Changing a nanobody's side chains against an antibiotic biosynthesis monooxygenase

The target is an antibiotic biosynthesis monooxygenase from Rubrobacteraceae, or possibly one domain of it. The site considered here brings together helices, strands and loops, with a mixture of nonpolar, polar and charged side chains.

Target sequence: MIAIFNSLPVKAGCEDEVVERFSGSRGNVQGFPGFVSMEVLKSEGEVLVITRWESREAFDGWVGSEEFKKAHSRGGAAELMSGRPKMSTFEVALERGPDGR

The binder is a nanobody of 125 residues, whose three recognition loops are called CDR1, CDR2 and CDR3.

Starting sequence: EVQLVESGGGVVQPGGSLRLSCAASGFTSRLYVDYWYRQAAGIERELIASITSGGGTNYVDSVKGRFTISRDNSENTMYLQMNSLRAEDTGLYYCAKDVPRSLAPISVYDDEEYWGQGTLVTVSS

The two are predicted to dock like this:
Amino acid sequence: MIAIFNSLPVKAGCEDEVVERFSGSRGNVQGFPGFVSMEVLKSEGEVLVITRWESREAFDGWVGSEEFKKAHSRGGAAELMSGRPKMSTFEVALERGPDGR
Amino acid sequence: EVQLVESGGGVVQPGGSLRLSCAASGFTSRLYVDYWYRQAAGIERELIASITSGGGTNYVDSVKGRFTISRDNSENTMYLQMNSLRAEDTGLYYCAKDVPRSLAPISVYDDEEYWGQGTLVTVSS
Repeated sequence: MIAIFNSLPVKAGCEDEVVERFSGSRGNVQGFPGFVSMEVLKSEGEVLVITRWESREAFDGWVGSEEFKKAHSRGGAAELMSGRPKMSTFEVALERGPDGR
Repeated sequence: EVQLVESGGGVVQPGGSLRLSCAASGFTSRLYVDYWYRQAAGIERELIASITSGGGTNYVDSVKGRFTISRDNSENTMYLQMNSLRAEDTGLYYCAKDVPRSLAPISVYDDEEYWGQGTLVTVSS
């Protein structure tokens, strides 16, 4: 399992507007093979988008898809952003849930 | 300045093969997606194959098993190996490169998009 972090620097006071861009199921990512989860986190001046995938191959399949391209052809929120995004990839080394796992 | 230059187009008989090349220059991003599109006369341009900077590939059904997309990072060149060509494969073939500003499921930035000028493939019986 891998996790992809997208740290989006956001102008102060615009965090909720940026988060709203990720609401709904329009992106179709949840139906893509090997998708596990998405979380959209906010803090002052930052929105952090975390996706989890079963494998790197599954994630690469999505990035190369028409679905990804179409979802990325409609930007239009750059005026809400305060800088360049930072992207990071992690291998999930440990996960613990409410049952102690 | 980012430039994409296609080459390798030509006239070939049905059942024949061609290898297209797309040389990129002026490009520095580590995250991108390379594409091949084609446009036949009277038809909208269609995406036929893609390869990510990580090496993942996708194909439309009409070319699966016949076309192979690949990339040589040392030469900044993407290829399309086209086998078992058919008359309906005739058209202008374009390479394109998208540079996503993020890998989030929905973009809030405008991605950078670059296009080549096209190379003509004619499959003639």

Numbering is sequential along each chain and follows no antibody scheme. All structures and changes in binding described here are computational predictions, not observations. Each design is made from, and compared with, the best one so far, called the parent. The first parent is the starting nanobody, which cannot be placed on the target with confidence.

The first design changes asparagine 58 to glutamine in CDR2 and leucine 103 to isoleucine in CDR3. Under these changes, the interface is predicted to become weaker. Glutamine lengthens an amide side chain, while isoleucine moves a branch closer to the backbone. Neither design nor parent has a reliable placement, so contacts cannot tell us which matters.

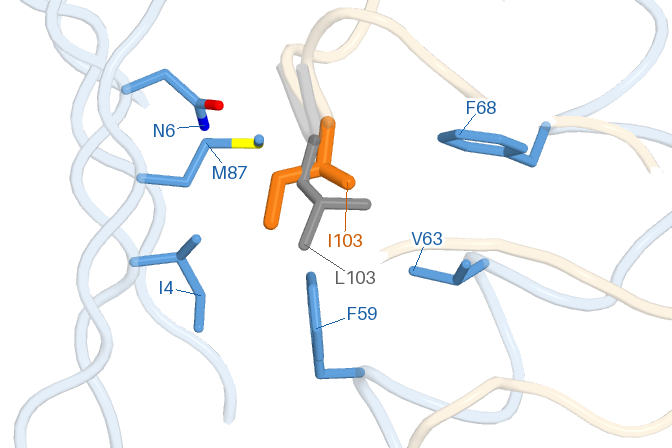
Leucine 103 to isoleucine, with the old side chain gray, the new one orange, and target residues including Phe59, Val63 and Phe68 blue. Dashes in these pictures mark polar contacts in a single prediction; some don't hold up in repeat predictions, and the text doesn't count them.

Once leucine 103 is changed to proline, the binder is expected to grip more loosely than the parent. Proline restricts the backbone and has less nonpolar reach than leucine. Either could matter, but the geometry of the complex remains uncertain.

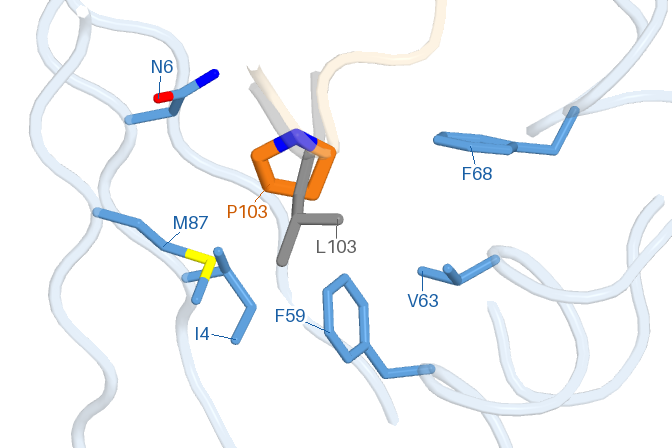
Leucine 103 to proline, with target Asn6, Phe59, Val63 and Met87.

Changing alanine 104 to glycine, next along CDR3, appears detrimental to predicted binding. There are no trustworthy contacts to compare. Removing the methyl group may cost a little packing or leave the loop too flexible.

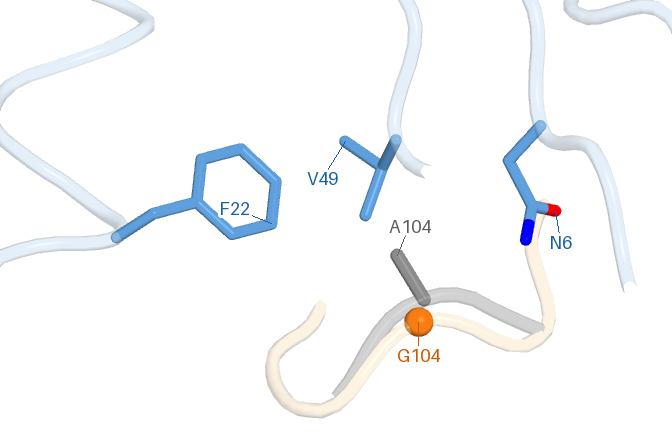
Alanine 104 to glycine, with target Asn6, Phe22 and Val49.

The next design changes glycine 54 to tyrosine in CDR2 and isoleucine 106 to valine in CDR3. The modelled interface becomes neither clearly stronger nor weaker. This design can be placed on the target: its Val106 rests against target Phe22 and Arg26, while its Tyr54 only grazes target Arg56 and Asp60. The added ring seems to find little to hold, and neither change is kept.

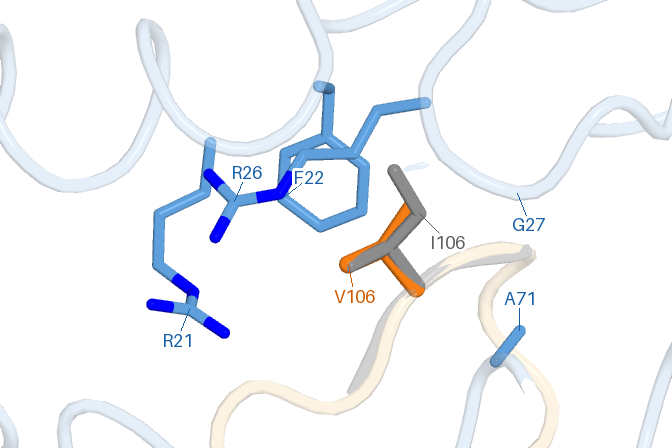
Isoleucine 106 to valine, with target Arg21, Phe22 and Arg26.

With leucine 103 changed to glutamate, the binder is predicted to hold the target less tightly than the parent does. A carboxylate is costly to remove from water, so it would be a poor substitute if this position is buried. Without a dependable structure, that remains an inference.

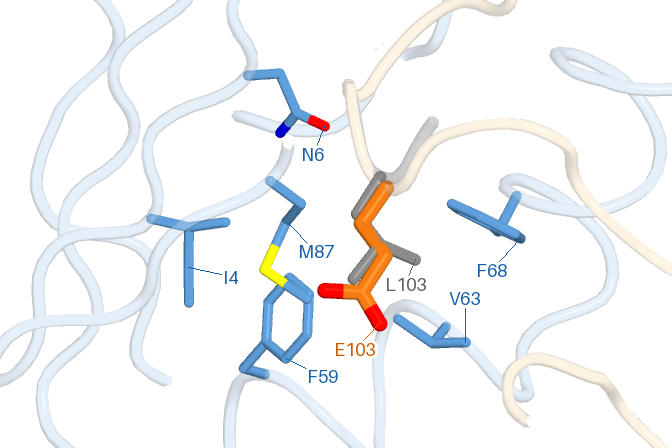
Leucine 103 to glutamate, with target Ile4, Phe59, Phe68 and Met87.

Changing aspartate 98 to tryptophan in CDR3 appears inconsequential for computed binding. A small acid becomes a large aromatic group, yet the binder's placement stays unresolved, and no contacts explain the tolerance. The parent keeps its aspartate.

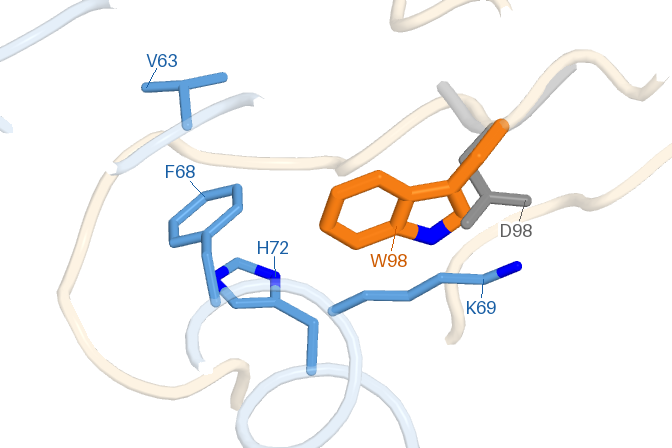
Aspartate 98 to tryptophan, with target Phe68, Lys69 and His72.

Under the paired changes of leucine 103 to proline and alanine 104 to proline, the interface is expected to weaken. Consecutive prolines sharply limit the shapes a loop can take, though no reliable complex shows the effect here. Proline at 103 is already unfavorable alone, so the share due to position 104 is unknown.

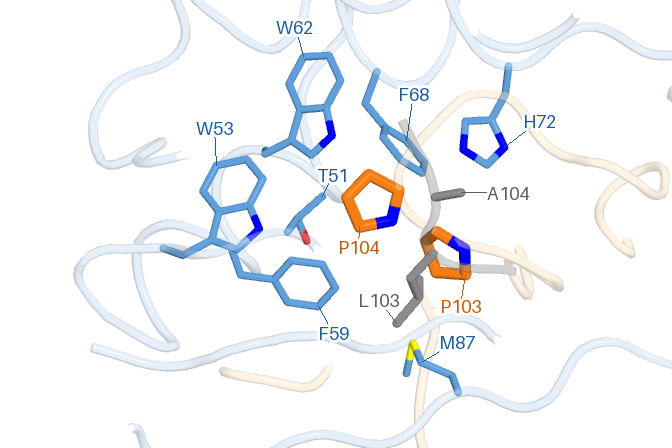
Leucine 103 and alanine 104 each changed to proline, with target Phe59, Trp62, Phe68 and His72.

Another design changes glycine 56 to threonine and asparagine 58 to arginine, both in CDR2. Once these are made, the binder is predicted to grip more tightly than the parent. It also takes up a defined position. Its Thr56 hydrogen-bonds to target Asp60 through both backbone and side chain. Its Arg58 hydrogen-bonds to the backbone of target Gly61 and Gly64 and lies against Gly64 and Ser65.

A hydroxyl suits a carboxylate, and arginine can reach exposed carbonyls, so the pair plausibly anchors CDR2 to this helical stretch. Their separate contributions are unknown, and both pass into the new parent.

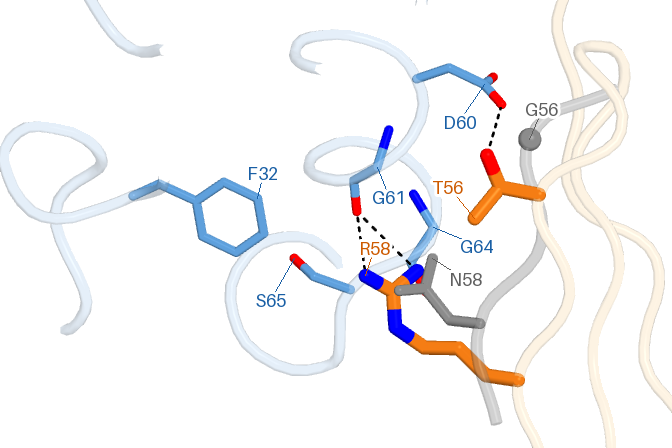
Glycine 56 to threonine and asparagine 58 to arginine, with target Asp60, Gly61, Gly64 and Ser65.

Changing proline 100 to phenylalanine and isoleucine 106 to tyrosine, both in CDR3, appears beneficial to modelled binding. The binder's Pro100 touches target Phe68, whereas Phe100 reaches His72 as well. Its Ile106 lies against target Arg21 and Phe22, whereas Tyr106 meets Phe22 and Arg26. Broad rings may suit these aromatic and arginine neighbors, although neither change is tested alone.

Elsewhere, binder Leu31, Thr56 and Leu103 gain packing against target Met87, Asp60 and Val63, respectively. Binder Leu103 leaves target Ile4, and binder Ala104 loses its backbone hydrogen bond to target Asn6 and its contact with Val49. Both changes are carried forward.

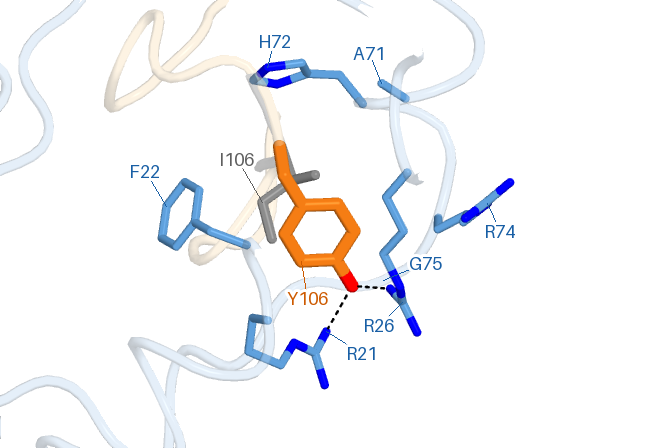
Isoleucine 106 to tyrosine, with target Arg21, Phe22, Arg26 and Ala71.

Under phenylalanine 100 to histidine and tyrosine 109 to isoleucine, again in CDR3, the predicted interface becomes weaker. The binder's His100 keeps target Phe68 but loses His72. Its Ile109 retains packing against target Met81 and Pro85 and adds Ala78, but has no hydroxyl to replace the tyrosine's hydrogen bond to the Gly83 backbone. Binder Arg58 also loses its bond to target Gly64.

New packing by binder Ala104, Val108 and Asp111 evidently does not compensate. Lost hydrogen bonds, the smaller ring at 100, or both may be responsible.

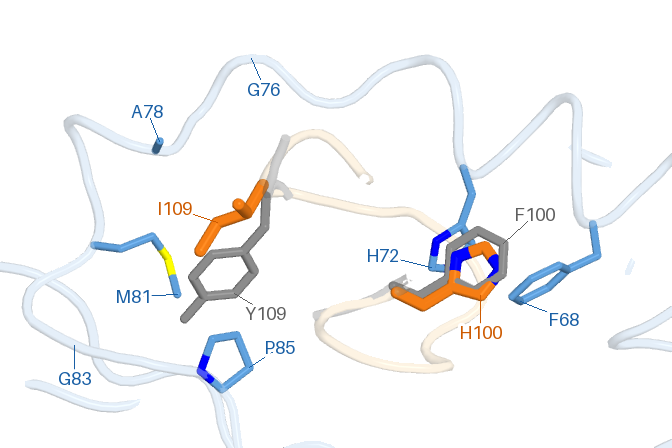
Phenylalanine 100 to histidine and tyrosine 109 to isoleucine, with target Phe68, His72, Met81 and Pro85.

Once threonine 52 is changed to asparagine in CDR2 and tyrosine 106 to glutamate in CDR3, the expected grip is far looser than the parent's. In the parent, Thr52 hydrogen-bonds to target Asp60 and touches Val63, while Tyr106 lies against target Phe22 and Arg26. The new design cannot be placed reliably. Both changes give up nonpolar surface, which may matter more than any attraction between glutamate and the target's arginines.

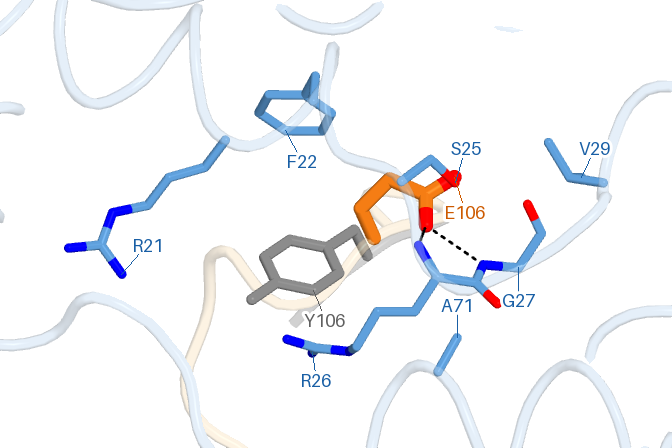
Tyrosine 106 to glutamate, with target Arg21, Phe22, Arg26 and Val29.

Changing arginine 101 to glycine in CDR3 appears highly detrimental to predicted binding. The binder's Arg101 sits near the like charge of target Arg84, but also packs against Pro85, which glycine scarcely reaches. Binder Tyr106 loses target Arg26, while binder Val108 gains target Met81. Lost packing and a more flexible loop probably outweigh any relief from charge repulsion. A side chain with one awkward neighbor can still be doing useful work.

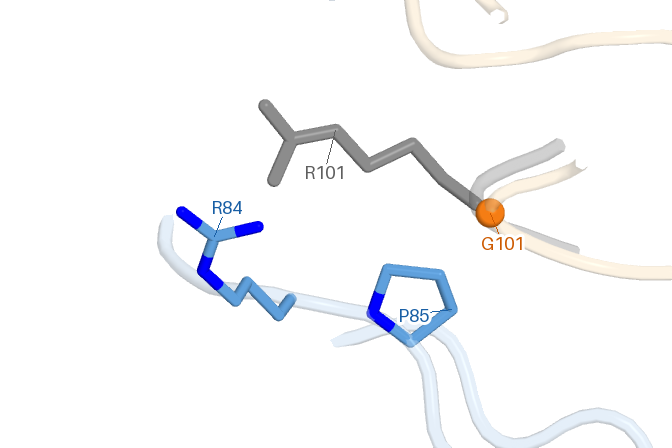
Arginine 101 to glycine, with target Arg84 and Pro85.

Under alanine 104 to tyrosine and serine 107 to glutamine, both in CDR3, the computed interface becomes much weaker. The parent's Ala104 fits against target Asn6 and Phe22 and makes a backbone hydrogen bond to His72, which binder Ser107 also touches. With both side chains enlarged, no convincing arrangement emerges. Crowding at 104 is a reasonable suspicion, but the glutamine may contribute.

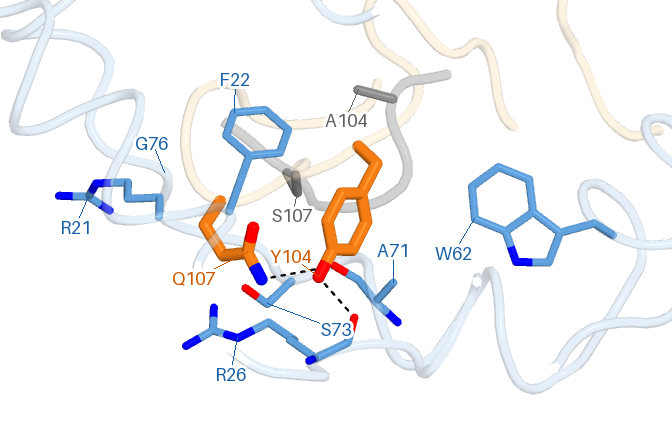
Alanine 104 to tyrosine and serine 107 to glutamine, with target Arg21, Phe22, Trp62 and Ala71.

With serine 102 changed to aspartate and aspartate 111 to phenylalanine, also in CDR3, the binder is predicted to grip far more loosely. In the parent, Ser102 rests on target Pro85, and Asp111 hydrogen-bonds to target His72. The new contacts are uncertain. Phenylalanine's side chain cannot supply that bond, and a charge at 102 may be poorly accommodated beside the target's proline.

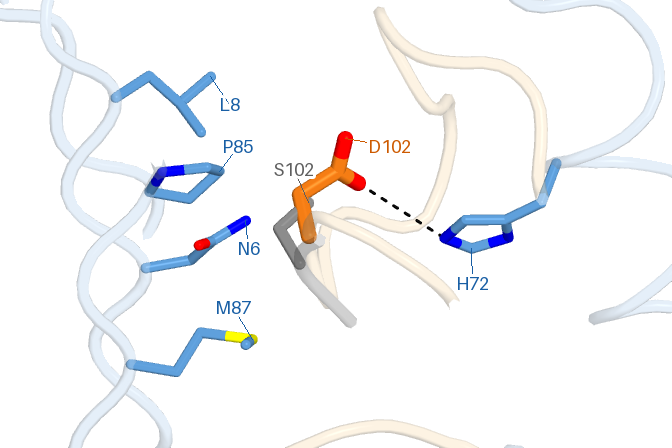
Serine 102 to aspartate, with target Asn6, Leu8, Pro85 and Met87.

Changing leucine 103 to proline in the current parent appears detrimental to modelled binding, and this time there are contacts to compare. The binder's Leu103 sits among target Phe59, Val63, Phe68 and Met87, with a backbone hydrogen bond to Asn6. Proline keeps Phe59 and Met87 and touches target Ile4 and Asn6, but loses Val63, Phe68 and the bond, consistent with its shorter reach and missing amide hydrogen.

Binder Ser102, Ala104 and Pro105 each lose some packing too, suggesting a disturbance along the loop. Gains elsewhere, including a hydrogen bond from binder Arg30 to the backbone of target Met87, do not make up for it.

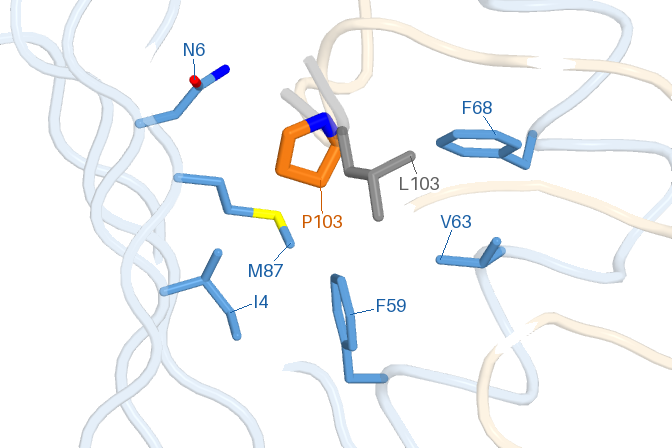
Leucine 103 to proline, with target Ile4, Asn6, Phe59, Val63 and Phe68.

Under leucine 103 to arginine, the interface is expected to become far weaker. The binder no longer has a dependable placement. The leucine's packing partners, target Phe59, Val63, Phe68 and Met87, are all nonpolar, so a long charged side chain is probably hard to bury there. The earlier glutamate result fits the same reading.

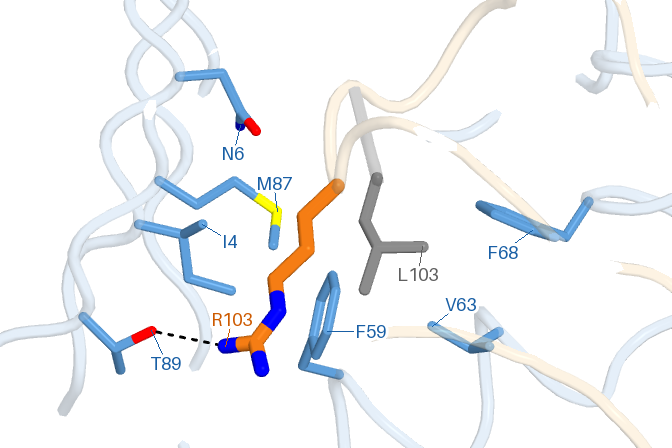
Leucine 103 to arginine, with target Phe59, Val63, Phe68 and Met87.

Once serine 107 is changed to asparagine, the binder is predicted to grip more tightly than the parent. Its Asn107 keeps the serine's contact with target His72, hydrogen-bonds to the backbone of target Arg74, and bonds through its own backbone to target Arg21. Nearby, binder Tyr106 gains a bond to the backbone of target Gly24, and binder Val108 meets target Met81.

In exchange, binder Phe100 loses target His72, and binder Leu103 loses target Phe68 and its bond to Asn6, so those contacts seem dispensable. A short amide may have just the reach needed for the target's loop, although the longer glutamine is only tried alongside another change. This design becomes the parent.

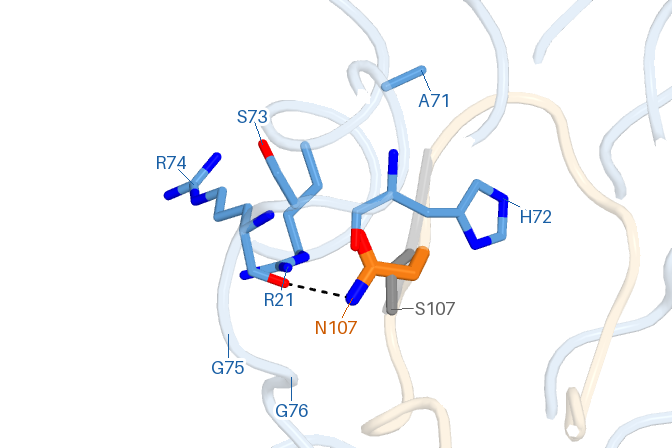
Serine 107 to asparagine, with target Arg21, His72 and Arg74.

Changing tyrosine 35 to aspartate in CDR1 and alanine 104 to phenylalanine in CDR3 appears severely detrimental to computed binding. The parent's Tyr35 only brushes target Lys69, whereas its Ala104 is tucked against target Asn6 and Phe22 and bonded to His72. The design has no reliable placement. As with tyrosine at 104, a ring may overfill the space, though the new aspartate could also unsettle the nanobody itself.

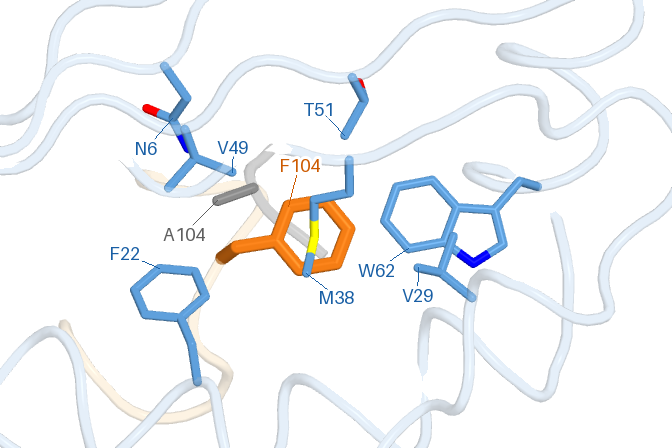
Alanine 104 to phenylalanine, with target Asn6, Phe22, Val49 and Trp62.

Under tyrosine 109 to tryptophan and aspartate 111 to leucine, the predicted interface becomes much weaker. The parent's Tyr109 lies against target Met81 and Pro85 and bonds to the Gly83 backbone, while its Asp111 touches and hydrogen-bonds to target His72. The new contacts cannot be assigned with confidence. Removing the hydroxyl and carboxylate may cost more than the extra nonpolar surface returns, and neither change is kept.

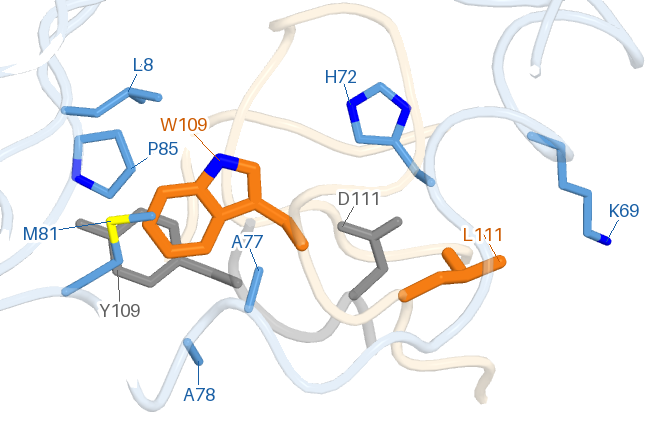
Tyrosine 109 to tryptophan and aspartate 111 to leucine, with target His72, Met81 and Pro85.

The best design overall carries glycine 56 to threonine, asparagine 58 to arginine, proline 100 to phenylalanine, isoleucine 106 to tyrosine and serine 107 to asparagine. It is predicted to bind far better than the start, with moderate confidence in the modelled interface.

Final sequence: EVQLVESGGGVVQPGGSLRLSCAASGFTSRLYVDYWYRQAAGIERELIASITSGGTTRYVDSVKGRFTISRDNSENTMYLQMNSLRAEDTGLYYCAKDVFRSLAPYNVYDDEEYWGQGTLVTVSS

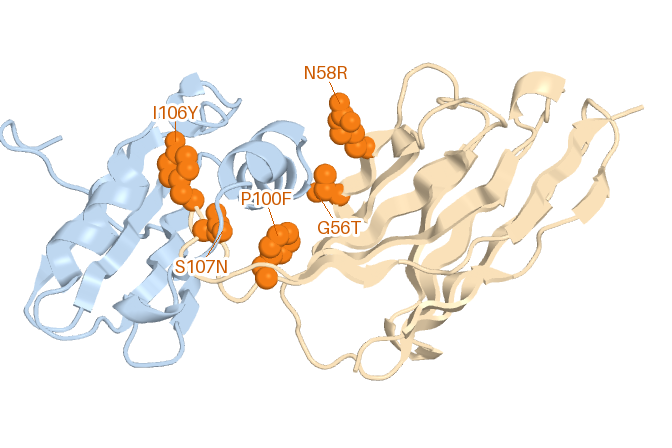
The whole final complex, with the target pale blue, the binder pale orange, and side chains that differ from the start as orange spheres.

Against this target, the predictions favor an interface carried mainly by CDR3, with a closely fitted nonpolar center. They prefer leucine at binder position 103, against target Phe59, Val63 and Met87, and a small alanine at 104, against target Asn6 and Phe22. Beside these, binder Pro105 meets target Val29, Met38 and Thr51, and binder Val108 meets target Phe22 and Met81, though neither position is varied. Aromatic side chains are favored around this center: Phe100 on target Phe68, Tyr106 on target Phe22 and Arg26, and Tyr109 on target Met81 and Pro85. The evidence for each ring comes from paired changes.

The predictions also favor hydrogen bonds to the target's loop backbone, made by both tyrosines and by Asn107, the only retained change tested alone. Binder Ser102 and Asp111 add bonds to target Asn6 and His72, respectively, and in CDR2, Thr52 and Thr56 offer hydroxyls to target Asp60. The case for binder Arg58 is less clear, since its earlier contacts are not among those of the final interface. Binder Asp98 ends in a salt bridge with target Lys69, although replacing it in the starting nanobody makes little difference.

The predictions argue against charge or proline at binder position 103 and against glycine at 101 or 104. Less directly, the paired changes warn against large rings at 104, acids at 102 or 106, and giving up the hydrogen-bonding groups at 109 and 111.